Client: The target is HNS binding protein, with this sequence: MFKDDLLKEVLYEAFKTPFKLQSDFAREFAQEVAALASMGYISTYEGPQQFGNKWRVTGIGLDKLRKLGML

The starting minibinder is: GLPVDQEKLARLSPEIREIVERAVATDDEREFGRLAAQAIIMLERNQHRAEAEGDNEAAYKFNANLPFVFAVTPAFFEQQERRRRRRAGLQ

Structure prediction before any mutation:
């Protein structure tokens, strides 16, 4: 699942600096973003029925980063 | 340390507030990451538990604090980048 260093790097970036859905970063790493979102590791969630315009790491994604030794 | 909105900080529960206070006090990126992640995880877990119990008022309160706690992380790394640039003379 996380055999690709690129998936780890994109996930960590969503933690450090949430990035816009419509950004060069999101377009360049579209496959990684899609995979991470599908796994529930990143989301645009900002609250009950509130979804923003930035990808940010979820609590599940943070747990993953901790298990990877990146946190 | 990292300057943060003191009124919003005071709104956090004591346990989460203490973690965020430690996170904003450190210059160590690894220590910051651990503490910031812990605070976010605790808020999300508290929100989800409140939702599962049907306590929508509590869930709303936990969720209302998420934007503030989320914003601490990019602010920290932006400050660290500015400090690195100052030390390198690249301002």
């Amino acid at each position: 699942m996380f055999k690709d260093d690129l998936l780890k790097e994109v996930l960590y970036e969503a933690f450090k600096t949430p990035f816009k859905l419509q950004s060069d970063f999101a377009r360049e790493f579209a496959q990684e973003v899609a995979a991470l979102a599908s796994m529930g590791y990143i989301s645009t969630y900002e609250g009950p029925q509130q979804f923003g315009n930035k990808w940010r790491v979820t609590g599940i994604g943070l747990d993953k980063l901790r298990k990877l030794g990146m946190l | 340390g990292l300057p943060v909105d003191q009124e919003k900080l005071a709104r956090l529960s004591p346990e989460i507030r203490e973690i965020v206070e430690r996170a904003v006090a450190t210059d160590d990126e690894r220590e910051f990451g651990r503490l910031a992640a812990q605070a976010i995880i605790m808020l999300e877990r508290n929100q989800h538990r409140a939702e599962a119990e049907g306590d929508n008022e509590a869930a709303y309160k936990f969720n209302a604090n998420l934007p503030f706690v989320f914003a601490v992380t990019p602010a920290f790394f932006e400050q660290q980048e500015r400090r690195r640039r100052r030390r390198a003379g690249l301002q």

Consultant: Every structure and binding outcome we discuss is a computational prediction, not a measurement.

Client: What does A37E do in the binder's third helix?

Consultant: It is predicted to impair binding severely. A37 rests against target L62, whereas the glutamate variant has no reliable docked arrangement. A larger, charged side chain probably fits poorly against that leucine. The starting design remains the incumbent.

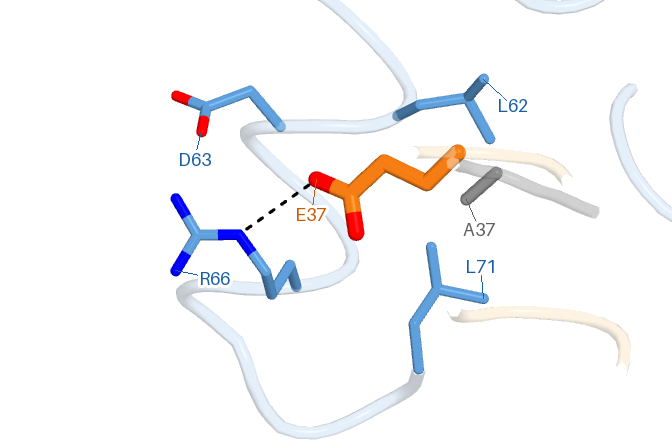
A37E, with the old side chain in gray, the new one in orange, and target L62, D63, R66 and L71 in blue. The close-ups each come from a single predicted structure, whose polar contacts are dashed; some don't hold up in repeat predictions, and the text doesn't count them.

Client: And Q47R, farther along that helix?

Consultant: Predicted binding is essentially unchanged. Q47 hydrogen-bonds to target Y45, while arginine only grazes it, suggesting that this bond contributes little. The swap is not kept.

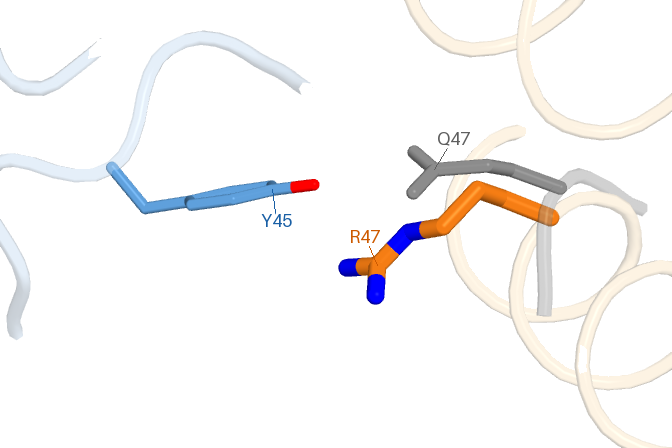
Q47R beside target Y45.

Client: How does T73H fare in the fourth helix?

Consultant: It is computed to be strongly unfavorable. T73 nestles against target F15 and K16, and with histidine the binder cannot be placed with confidence. The ring may be too bulky for that space.

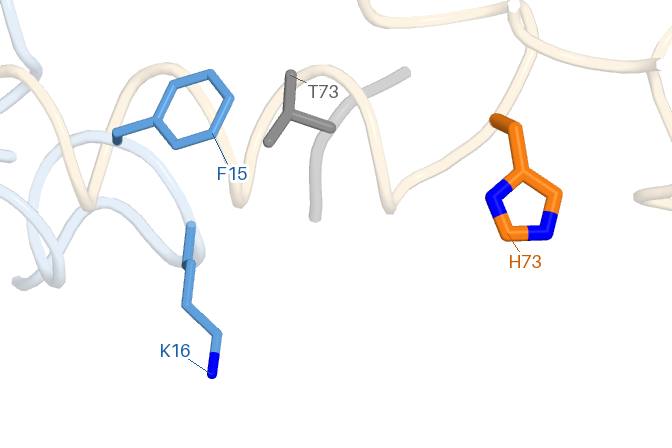
T73H, overlaid on the earlier design's pose, with target F15 and K16.

Client: What about F77V, a helical turn away?

Consultant: Predicted binding is greatly reduced. F77 also lies against target F15 and K16, and no dependable complex emerges with valine. Its short branches presumably cannot replace a broad aromatic surface.

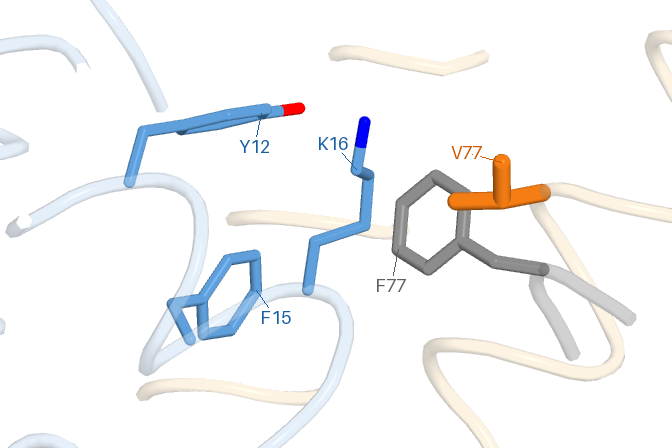
F77V near target Y12, F15 and K16.

Client: And A36K, in the third helix?

Consultant: This swap is predicted to diminish binding sharply. A36 touches target F15, while the lysine candidate lacks a convincing binding mode. A long, positive side chain may be unwelcome beside that ring and target K16.

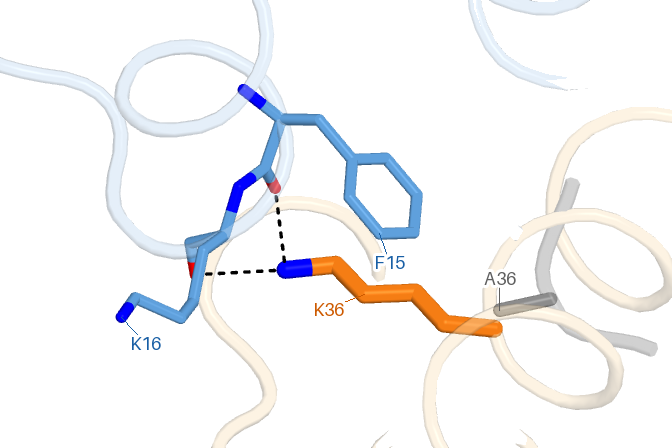
A36K with target F15 and K16.

Client: What happens with E51D, late in that helix?

Consultant: It is computed to be neutral, so the incumbent stays. Neither acid holds a lasting contact with the target here, which may be why shortening it matters little.

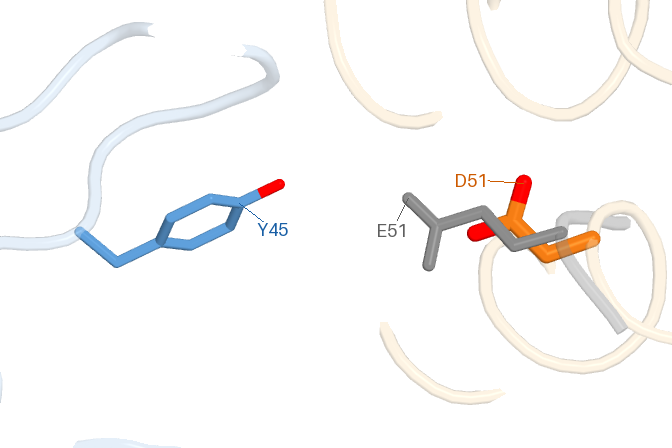
E51D near target Y45.

Client: How about T73E?

Consultant: Predicted binding is drastically reduced. Threonine's fit against target F15 and K16 again gives way to uncertain docking. Since glutamate and histidine both fare badly, limited room is a plausible common cause.

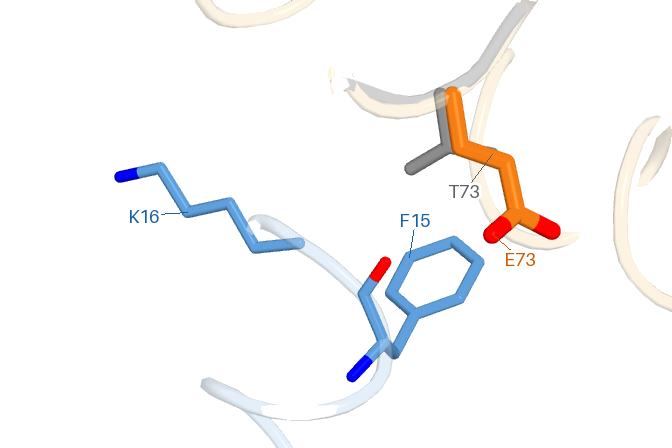
T73E beside target F15 and K16.

Client: And A36I?

Consultant: Predicted binding stays about the same, and alanine is retained. Isoleucine meets target F15 as alanine does, so extra nonpolar bulk seems tolerated but unrewarded.

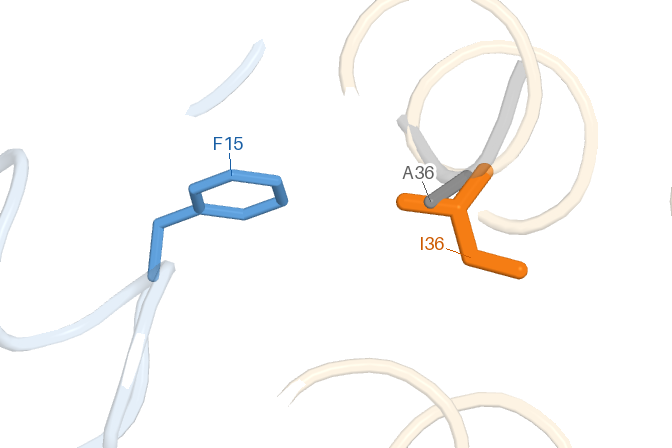
A36I next to target F15.

Client: What does F77A do?

Consultant: It is computed to be highly unfavorable. The ring that covers target F15 and K16 is gone, and the binder's placement becomes unreliable. As with valine, a small hydrophobic group appears insufficient.

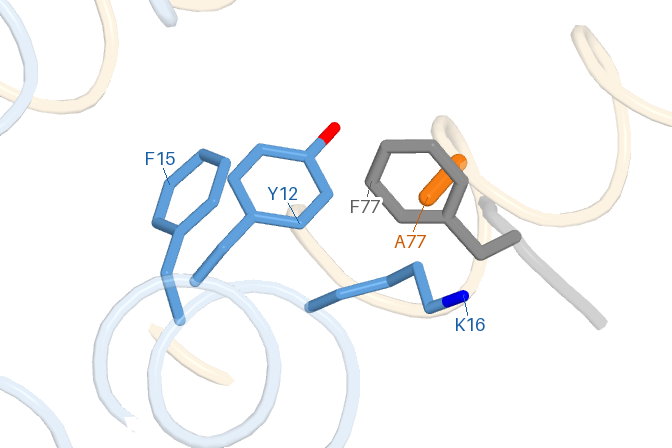
F77A with target Y12, F15 and K16.

Client: How does I41H fare in the third helix?

Consultant: It is predicted to impair binding heavily. I41 leans on target L62 and R66, whereas histidine merely brushes target G59 and D63. Binder A36 also loses touch with target F15, hinting that the more polar ring unsettles how the helix sits.

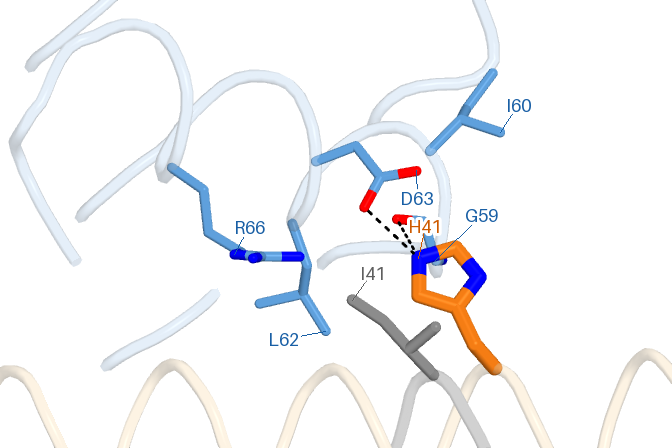
I41H among target G59, I60, L62, D63 and R66.

Client: And F70H, in the fourth helix?

Consultant: Predicted binding is improved, and this candidate becomes the incumbent. Both rings lie against target R56, so the contacts do not explain the gain. A more polar ring might suit the arginine's surroundings.

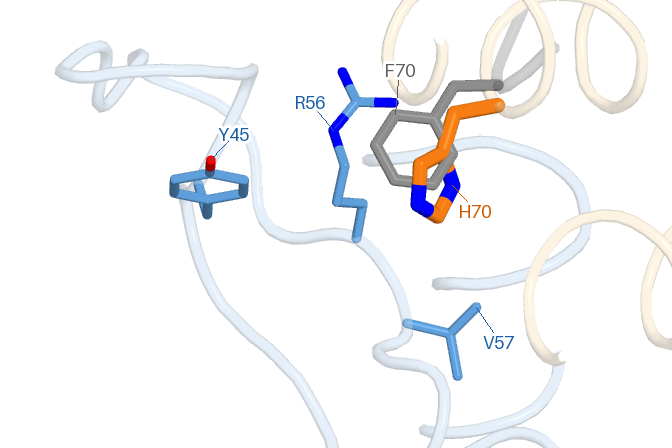
F70H near target Y45, R56 and V57.

Client: What about adding P74A in the same helix?

Consultant: It is computed to be favorable, making F70H+P74A the incumbent. P74 touches target P18; alanine instead meets target T17 and forms a backbone-to-backbone hydrogen bond with target K16. Unlike proline, alanine has an amide hydrogen to donate, which may explain the gain.

Elsewhere, binder I40 reaches target F15, binder E51 hydrogen-bonds to target Y45, and binder N63 trades contact with target P48 for target E46. Binder I41 lets go of target R66.

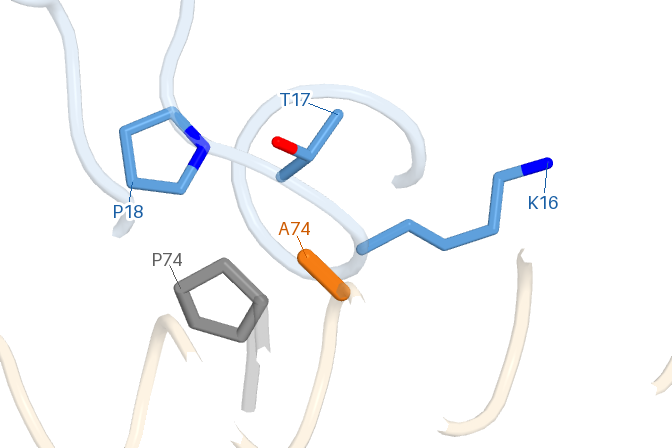
P74A beside target K16, T17 and P18.

Client: And P67K, earlier in that helix?

Consultant: This swap is predicted to boost binding greatly. P67 has no persistent target partner, but lysine forms a salt bridge with target E46. New hydrogen bonds also join binder Q47 to the backbone of target E46, and binder N63 to target R56. The charge pairing probably helps, and removing a proline may steady the helix too. P67K+F70H+P74A is now the incumbent.

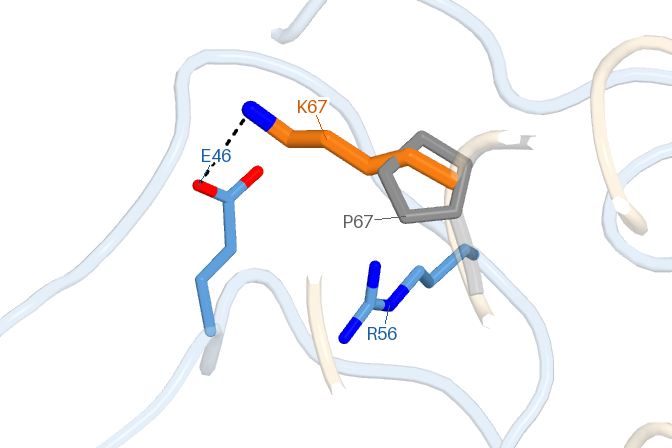
P67K with target E46 and R56.

Client: What if H70F restores the original ring?

Consultant: Predicted binding is about unchanged, so histidine stays. Both residues now contact target P18 and R56. Phenylalanine adds target V57, while binder Y60 loses target G47. Histidine's earlier advantage therefore seems to depend on the surrounding sequence.

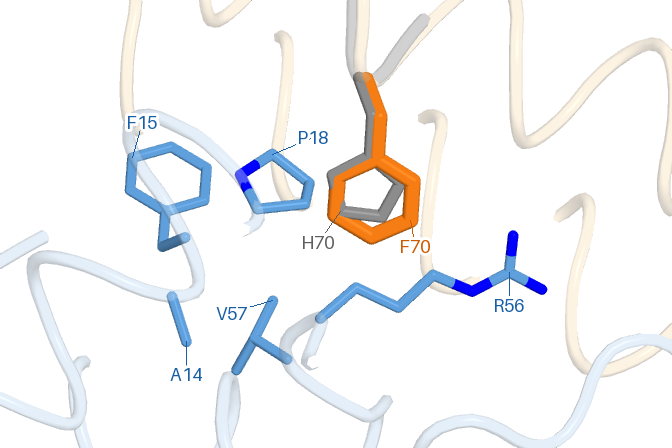
H70F among target A14, F15, P18, R56 and V57.

Client: How does A36L compare with the incumbent?

Consultant: It is computed to be neutral and is not adopted. Leucine preserves alanine's contact with target F15, much as isoleucine does.

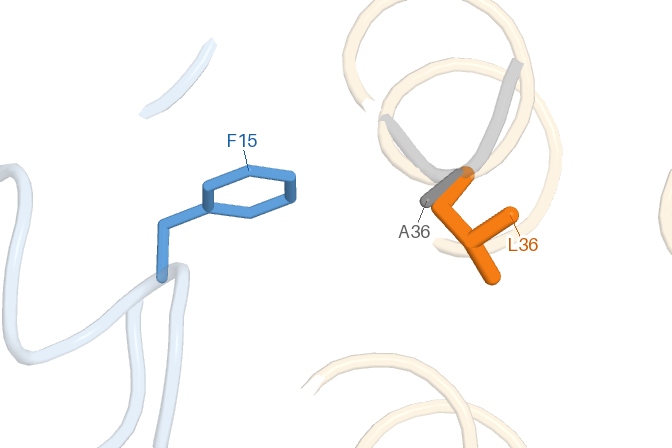
A36L beside target F15.

Client: And a polar residue there, A36N?

Consultant: Predicted binding holds level, and alanine again stays. Asparagine has no consistent contact with target F15, so that contact looks dispensable in this incumbent. Lysine's penalty may reflect its charge or length, though it arises in the starting design.

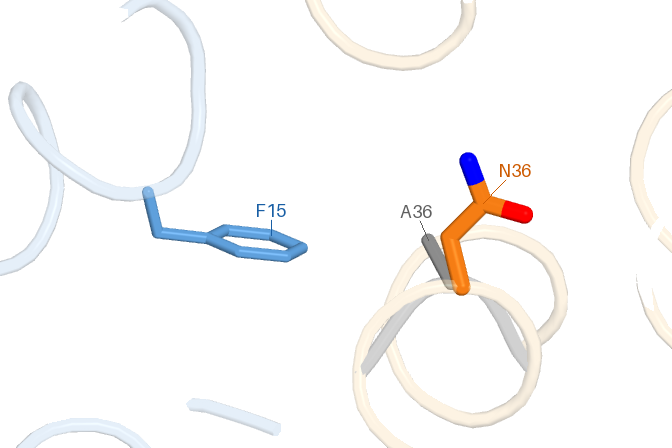
A36N near target F15.

Client: What does N56D do at the start of the fourth helix?

Consultant: It leaves predicted binding much the same and is not kept. The two similarly shaped side chains both rest on target P48, apparently regardless of charge.

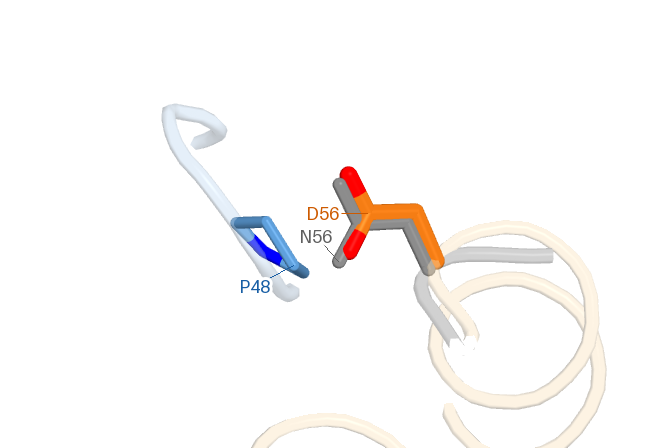
N56D next to target P48.

Client: How about R34F, in the third helix?

Consultant: The swap is computed to be neutral, leaving the incumbent in place. Arginine and phenylalanine each only skim target R66, which suggests a peripheral position.

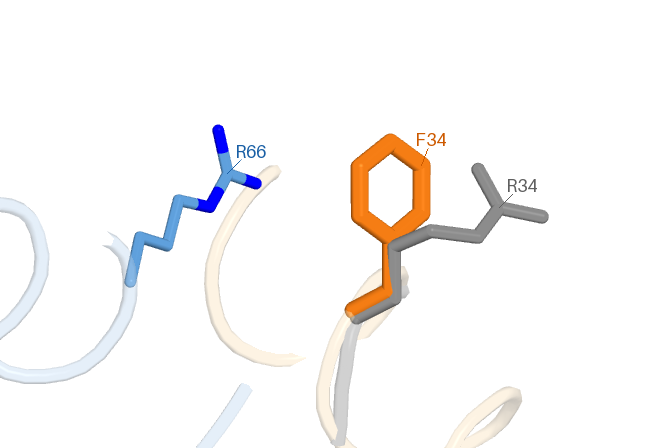
R34F near target R66.

Client: And A59K, in the fourth helix?

Consultant: It is predicted to diminish binding. Lysine keeps alanine's contact with target P48, but binder N56 loses its own. Binder Y60 also loses its contact with target G47 and its hydrogen bond to the backbone of target P48. The longer side chain may nudge this target loop away.

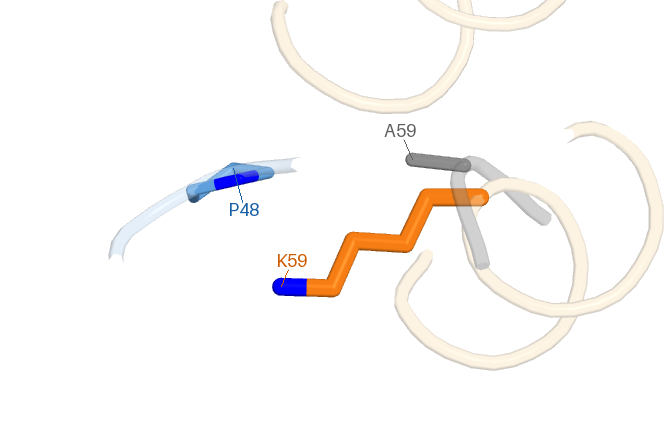
A59K beside target P48.

Client: Which design comes out best overall?

Consultant: P67K+F70H+P74A, with greatly improved predicted binding over the start and a confidently modelled interface. Its sequence is: GLPVDQEKLARLSPEIREIVERAVATDDEREFGRLAAQAIIMLERNQHRAEAEGDNEAAYKFNANLKFVHAVTAAFFEQQERRRRRRAGLQ

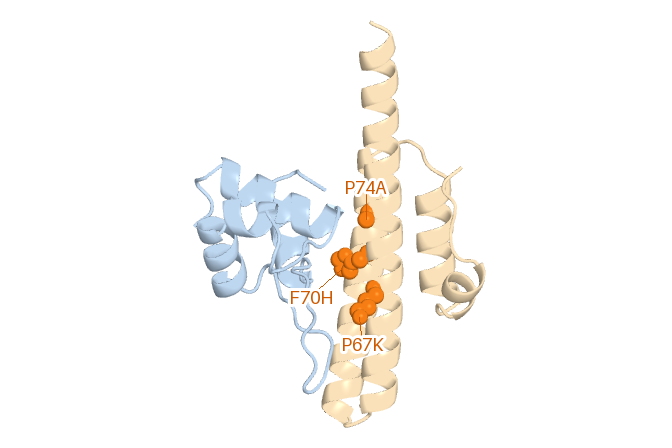
The final complex, with the target in pale blue, the binder in pale orange, and the side chains changed by P67K+F70H+P74A as orange spheres.

Client: So what does this target want from a binder?

Consultant: The predictions favor close packing on target F15, K16 and L62. On the binder, that means a small A37, hydrophobic I40 and I41, a compact T73 and a large aromatic F77, although the case for I40 rests on contacts alone.

Around that core, they favor lysine at binder position 67 to pair with target E46, and alanine at 74, whose backbone can bond to target K16. Either histidine or phenylalanine serves at 70 once those are present. Binder Q47, E51, Y60 and N63 supply modelled hydrogen bonds to the target loop from Y45 to P48, where a small binder A59 fits. Binder positions 34 and 56 appear more forgiving, and 36 accepts several uncharged side chains.

The predictions argue against glutamate at binder position 37, lysine at 36 or 59, histidine at 41, histidine or glutamate at 73, a small side chain at 77, and proline at 67 or 74.